Our target was a four-helix bundle protein from a Marinimicrobia bacterium, with this sequence: MASFKELEVFKLSVQYVKSIYQITKSYPKEEKYGLISQLRDAAIGIPPCIAESTGRRTANDRKHFIDIALASLYETHSQLIVSEALEYIAKERLNNAEPFIEKLKAKLIAYQNSIKDRPSST

We started from an 83-residue minibinder: MNVRLAKKALRTLREVLKAAIEAGDRELVRIVVSVYRTLVENMSESYRRDALRRLRRIWERMPRETRERPEFREVEELLRENQ

The predicted pose of the binder on its target:
Amino acid sequence: MASFKELEVFKLSVQYVKSIYQITKSYPKEEKYGLISQLRDAAIGIPPCIAESTGRRTANDRKHFIDIALASLYETHSQLIVSEALEYIAKERLNNAEPFIEKLKAKLIAYQNSIKDRPSST
Amino acid sequence: MNVRLAKKALRTLREVLKAAIEAGDRELVRIVVSVYRTLVENMSESYRRDALRRLRRIWERMPRETRERPEFREVEELLRENQ
């Protein structure tokens, strides 16, 4: 976590995990191993992917982990849309979450575009 | 809950918590503690106890003056609540 950009995207990703856990608290019990588990698992994977990117040496490795983080973010977003369609959350709750999702997406893309090789360690 | 992923996230959160405290980033400390609490509360007793033991180890290595700062009180509260 050396750069301001790395710290910012990590901070936002952790906030997102909390949001997903809060949103899914209201889901029906029958979704415990369905949408609840899928949303929470995809979200909790995002911060470690960002951390992996900061620790890898080559730009290709670092960008790959950001691709994984982005894919997880897209997965959670589509599952929230499904959640609203199934009436597990109100449209207003989805509308309130989407600006944050777009912000995190944009910050992940911007961070990824800035990635360069790290110097080799000896 | 996917325990493998949760344990990886908890490890990352511990590393970031240490850096956030050293940088004096109170907002990041608050956020990390909040998510750490959420994750451990959704784990089985044995996994929760292990995660809190690992967090306690990091916390207890910090200088006493750091551990007494009010802006980091949430760390102490998390550890005390789950003994």

The site lay on the target's helices. It offered nonpolar surface at F10, V14, V17, I44, G45, P48 and A51, polar groups at Q15, Y21 and S37, and charges at K11, K18, R40 and D41. All the structures, and the effect of every mutation, were computed rather than measured. Each mutant was compared with the best design up to that point, which I'll call the parent sequence. Our first parent was the starting design, which could not be placed on the target with any confidence.

Engineered into the parent sequence, N2D/D25S was predicted to loosen binding. Both positions lay in binder loops, one gaining a negative charge and the other losing one. Neither design settled into a reliable pose, so there were no contacts to explain the difference, and we kept the parent.

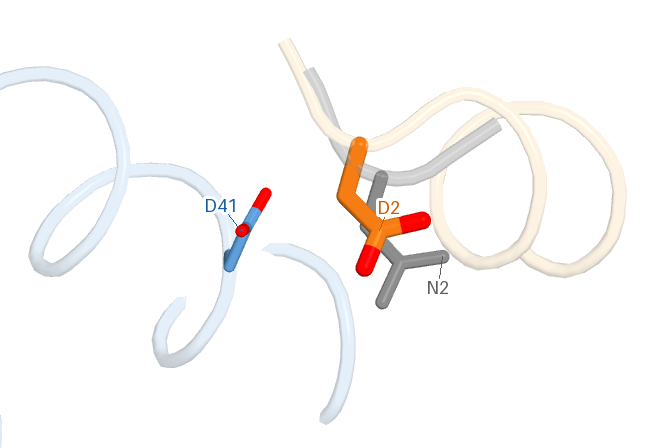
Here is N2D near target D41, with the old side chain in gray, the new one in orange and the target in blue. Here and below, any dashes link polar atoms that lie close in one sampled model; the text follows the consensus of the predictions, so the two can differ.

The M1Y/E27W mutant was modelled as binding less tightly than the parent sequence. It put large aromatic side chains at the binder's N-terminus and in its helix 2. Such rings can bury a lot of surface when they find a matching site, but no dependable interface emerged, and both were dropped.

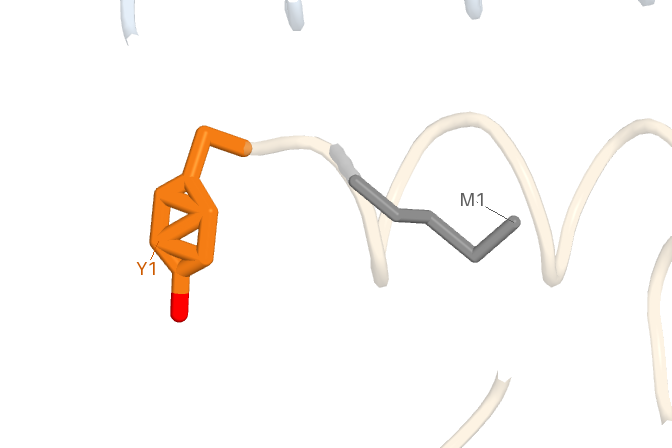
This is M1Y, with the old binder laid onto the new pose and no target residue close enough to draw.

Judged against the parent sequence, A6S/A9N diminished predicted binding. Two alanines in binder helix 1 became polar residues that are generally less comfortable in a helix. That may have been the cost, although with the placement still uncertain I can't assign it to either mutation. Both alanines stayed.

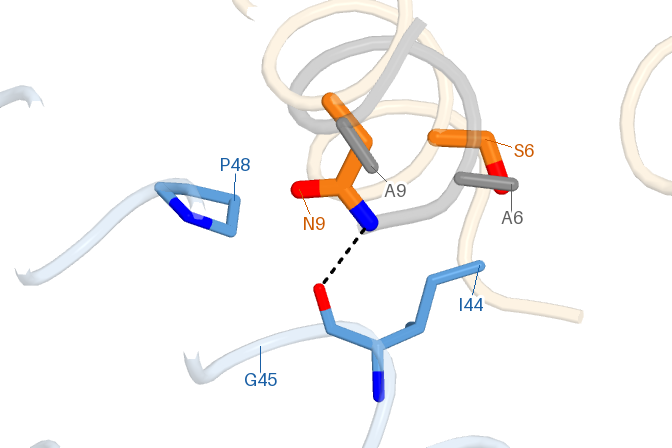
A6S and A9N are shown with target I44, G45 and P48.

For the L13N mutant, binding was expected to be weaker than the parent's. A leucine in binder helix 1 gave way to a polar amide, perhaps removing nonpolar surface useful for folding or docking. We had no trustworthy pose to check that against, and the leucine was retained.

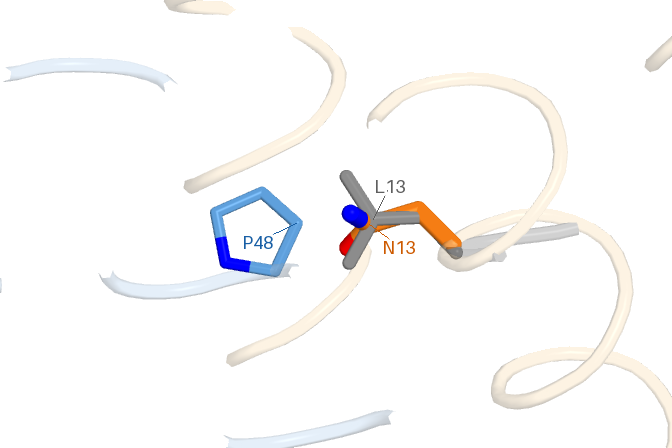
L13N appears with target P48, the old binder laid onto the new pose.

The computed consequence of T12S was weakened binding. This mutation, also in binder helix 1, removed a methyl group and kept the hydroxyl. The binder again had no well-defined position on the target, so the loss went unexplained and the parent stood.

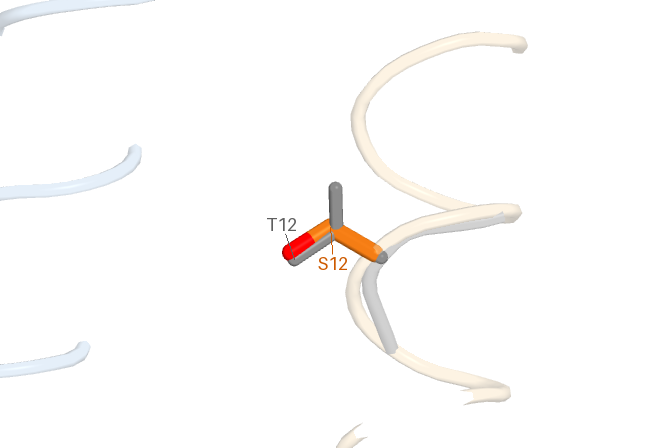
For T12S, the old binder is laid onto the new pose, with no target residue near enough to show.

Under L13H/I31L, predicted affinity moved downward. The binder received a more polar ring in helix 1 and a differently branched side chain of the same size in helix 2. Position 13 had now lost its leucine in two poorer mutants, which cast suspicion on L13H, but nothing here separated the two mutations or fixed a pose. Neither was kept.

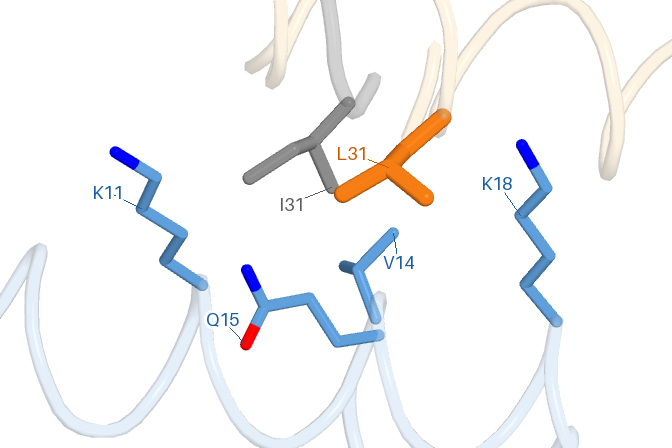
I31L is drawn with target K11, V14, Q15 and K18.

Built into the parent sequence, T12A/S34D was predicted to tighten binding greatly. Where there had been no reliable pose, we could now read an interface. In binder helix 1, A12 rested against target P47 and P48, while in helix 2, D34 formed a salt bridge with target K18.

A small nonpolar side chain suits a close approach to proline rings, and a carboxylate complements lysine, so each helix plausibly gained a foothold. Because the mutations came together, neither can take the credit alone. This mutant became the parent sequence.

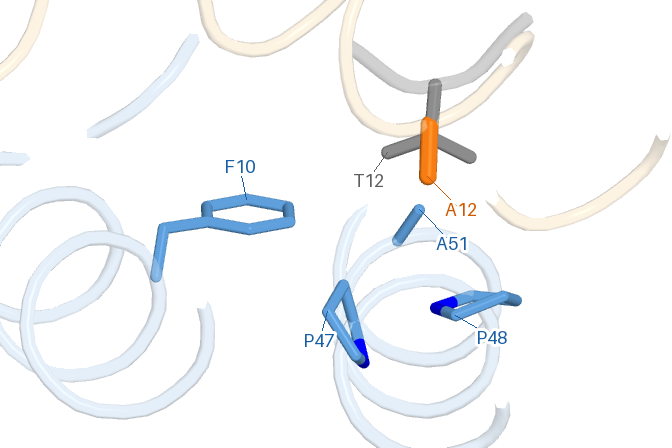
Here is T12A with target F10, P47, P48 and A51.

The N42D mutant was modelled as binding more tightly than its parent. In binder helix 2, N42 had only grazed target Y21 and R40. D42 lay against Y21, made a hydrogen bond to it, and formed a salt bridge with R40. Asparagine and aspartate are nearly the same size, so the gain probably came from presenting a negative charge to an arginine and a tyrosine at once. We carried N42D forward.

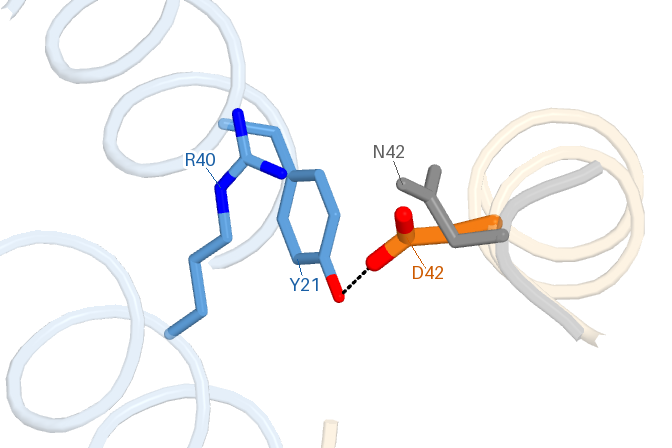
N42D is shown beside target Y21 and R40.

Compared with that new parent, A9V/A12I sharply diminished predicted binding. In the parent's helix 1, A9 touched target P48, and A12 by now lay against target F10. The larger V9 reached target I44 as well as P48, and I12 reached F10, P48 and A51. Elsewhere, binder K8 gained a salt bridge with target E52 and binder L39 met target I44, while binder L5 lost target D41 and binder L13 lost target V14.

Notice that new contacts did not make a better design. My reading is that the bulkier, beta-branched side chains shifted the way helix 1 sat on the target. We kept both alanines.

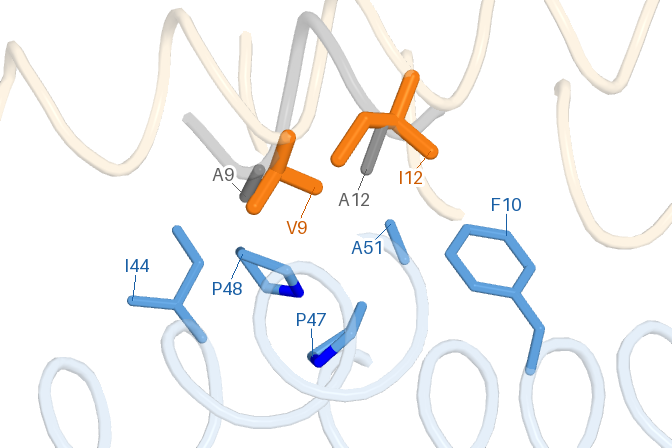
A9V and A12I appear with target F10, I44, P47, P48 and A51.

For A9I, binding was expected to be far weaker than the parent's. Binder A9 had fitted against target P48, and with isoleucine there the binder could no longer be placed reliably. This mutant isolated position 9 and suggested that there was little room for more than a methyl group. The parent was unchanged.

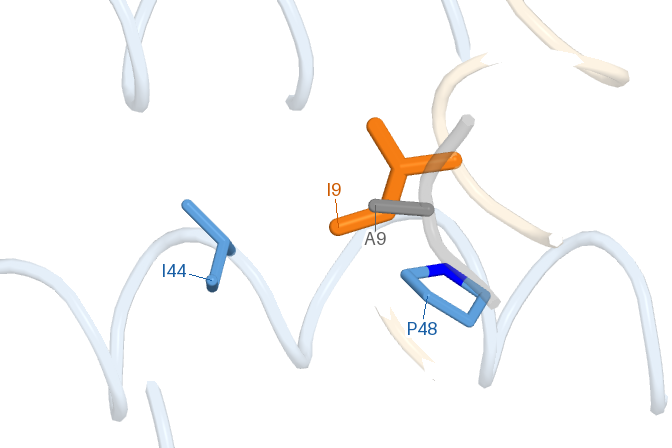
This view shows A9I with target I44 and P48.

The computed consequence of A9L/V35Y was severely weakened binding. In the parent, binder A9 met target P48, and V35 in binder helix 2 nestled against target V14 and V17. With both enlarged, the well-defined pose disappeared. Crowding was a likely cause, but position 9 alone might have accounted for it, so we learned little about tyrosine at 35. Both mutations were discarded.

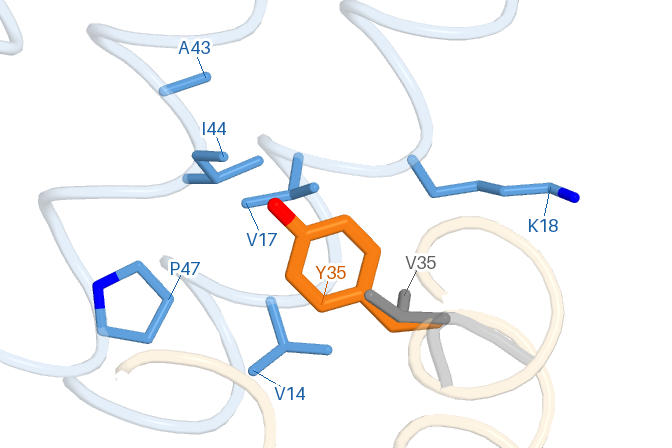
V35Y, laid onto the earlier design's pose, is shown with target V14, V17, K18, A43, I44 and P47.

Under E27F/L28M, predicted affinity fell steeply. In binder helix 2, E27 had lain along target K11 and formed a salt bridge with it, whereas F27 found no consistent partner. Next door, L28 had touched target L7 and K11, and M28 kept only K11. Trading a charge pair for an aromatic ring with nothing on the target to rest against may have been costly, although the methionine could also have contributed. We stayed with the parent.

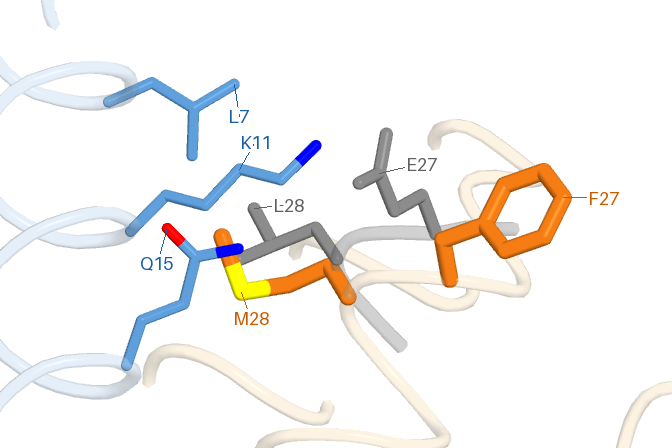
E27F and L28M are drawn with target L7, K11 and Q15.

Introduced into the parent sequence, V16A was predicted to tighten binding. This residue in binder helix 1 leaned on target F10 both before and after, so a change of partner did not explain the gain. Alanine may have let the helix sit more comfortably against the ring, and it also favors a helix more than valine does. V16A joined the parent sequence.

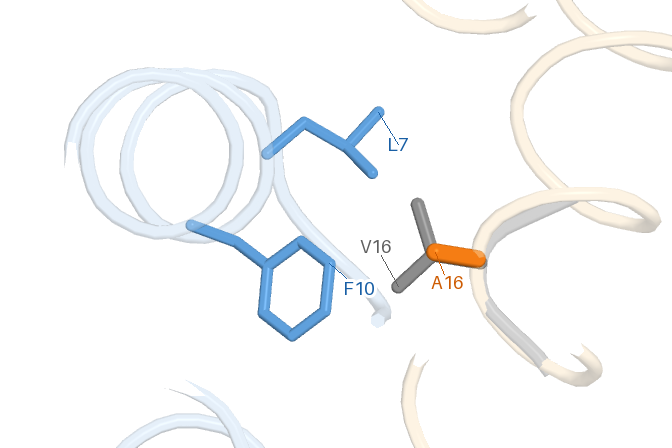
Here is V16A with target L7 and F10.

The K8D mutant was modelled as binding about as tightly as the updated parent. It reversed a charge in binder helix 1, yet aspartate touched target P48 just as lysine had. Proline carries no charge, which may be why the sign mattered so little. With no clear gain, K8 stayed.

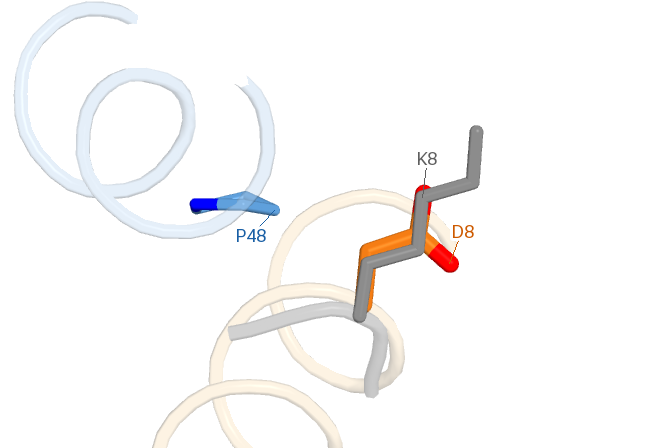
K8D is shown next to target P48.

Set against the parent sequence, L28F/I31L improved predicted binding. Both positions lay in binder helix 2. L28 had been touching only target K11 in this parent, and F28 reached target F10 as well. L31 kept the contacts of I31 with target V14 and Q15 but gave up K11. Meanwhile, binder E27 lost its salt bridge with target K11, and binder D34 lost its close packing against target K18.

Aromatic packing between the two phenylalanines was an attractive explanation, although neither mutation was tested alone. Evidently the E27 salt bridge was dispensable here, so we should be wary of blaming its loss alone for the E27F/L28M result. We carried both L28F and I31L forward.

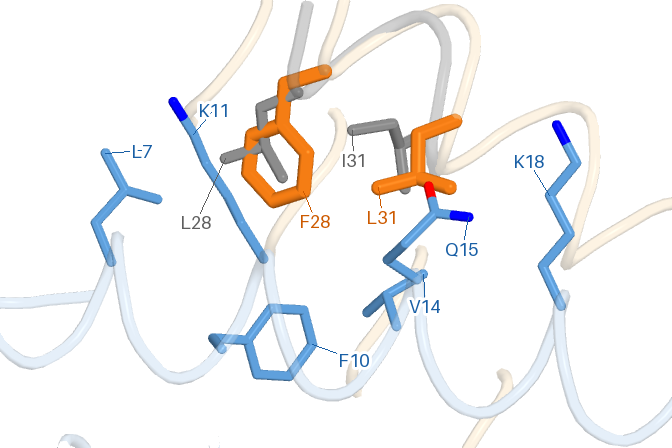
L28F and I31L appear with target L7, F10, K11, V14, Q15 and K18.

For T38I, binding was expected to be on par with the new parent's. Threonine and isoleucine, at this position in binder helix 2, each rested on target Y21. Both are beta-branched, and apparently neither the hydroxyl nor the extra nonpolar bulk offered an advantage against the ring. We retained T38.

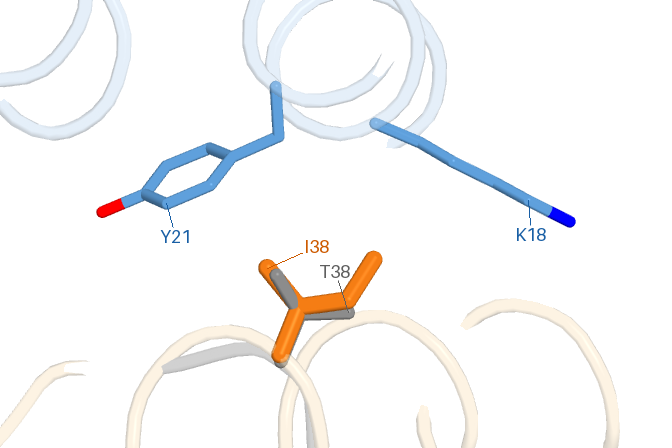
This is T38I with target K18 and Y21.

The computed consequence of K8R/D25E was essentially unchanged binding. In binder helix 1, R8 kept the contact with target P48 and added a salt bridge to target E52. In the loop, E25 paired with target K11 just as D25 had, and binder A9 picked up target I44. Both mutations conserved charge, and the added salt bridge may have been worth little because water competes well for charged groups at a surface. Neither mutation was adopted.

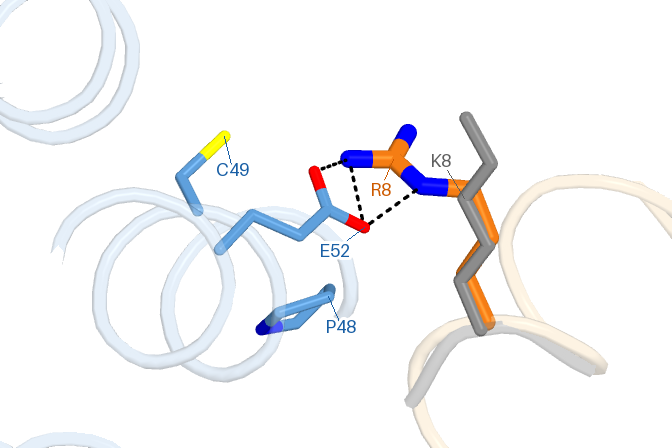
K8R is drawn with target P48, C49 and E52.

Under A9E, predicted affinity dropped a long way. Binder A9 had sat against target P48, and with glutamate in its place there was no longer a dependable pose. A longer, charged side chain was probably a poor match for this close, nonpolar spot in both size and chemistry. The alanine remained.

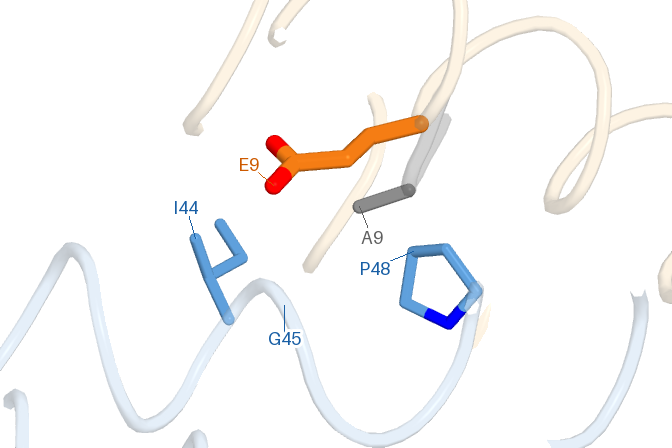
A9E is shown with target I44, G45 and P48.

The best design overall was therefore T12A/V16A/L28F/I31L/S34D/N42D, with a confidently modelled interface and far better predicted binding than the start. This was its sequence: MNVRLAKKALRALREALKAAIEAGDREFVRLVVDVYRTLVEDMSESYRRDALRRLRRIWERMPRETRERPEFREVEELLRENQ

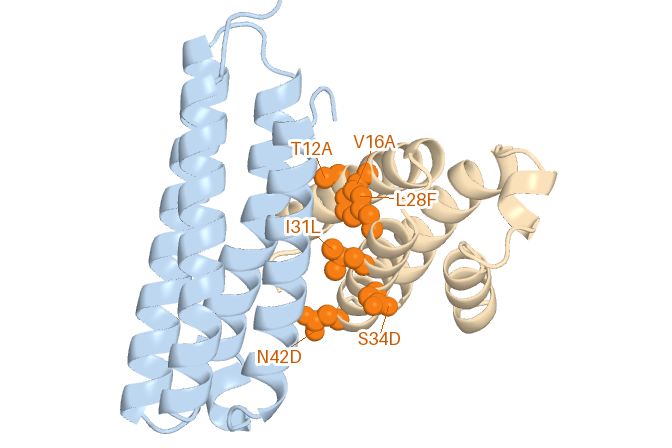
The whole final complex has the target in pale blue and the binder in pale orange, with side chains that differ from the start as orange spheres.

So what did this target want from a binder? Along binder helix 1, the predictions favored small side chains, with alanine at 9 against target P48 and alanines at 12 and 16 against target F10. Around them, binder L5 and L13 covered target I44 and V14, and binder N2 made a backbone hydrogen bond with target D41. Along helix 2, the favored design presented larger nonpolar groups, with F28 on target F10 and K11, L31 and V35 around target V14, and L39 joining T38 on target Y21. The predictions also favored acidic side chains facing the target's basic ones: binder D25 with target K11, binder D34 with target K18, and binder D42 with target R40 and its neighbor Y21.

Binder positions 8 and 38 tolerated the replacements tried, with no predicted gain. The clearest thing to avoid was anything larger than alanine at binder position 9, since every mutant that enlarged it fared worse. More tentatively, the predictions argued against polar residues at 13 and aromatic ones at 27. Overall, they favored a binder with a low profile along one helix, and nonpolar packing backed by well-placed aspartates along the other.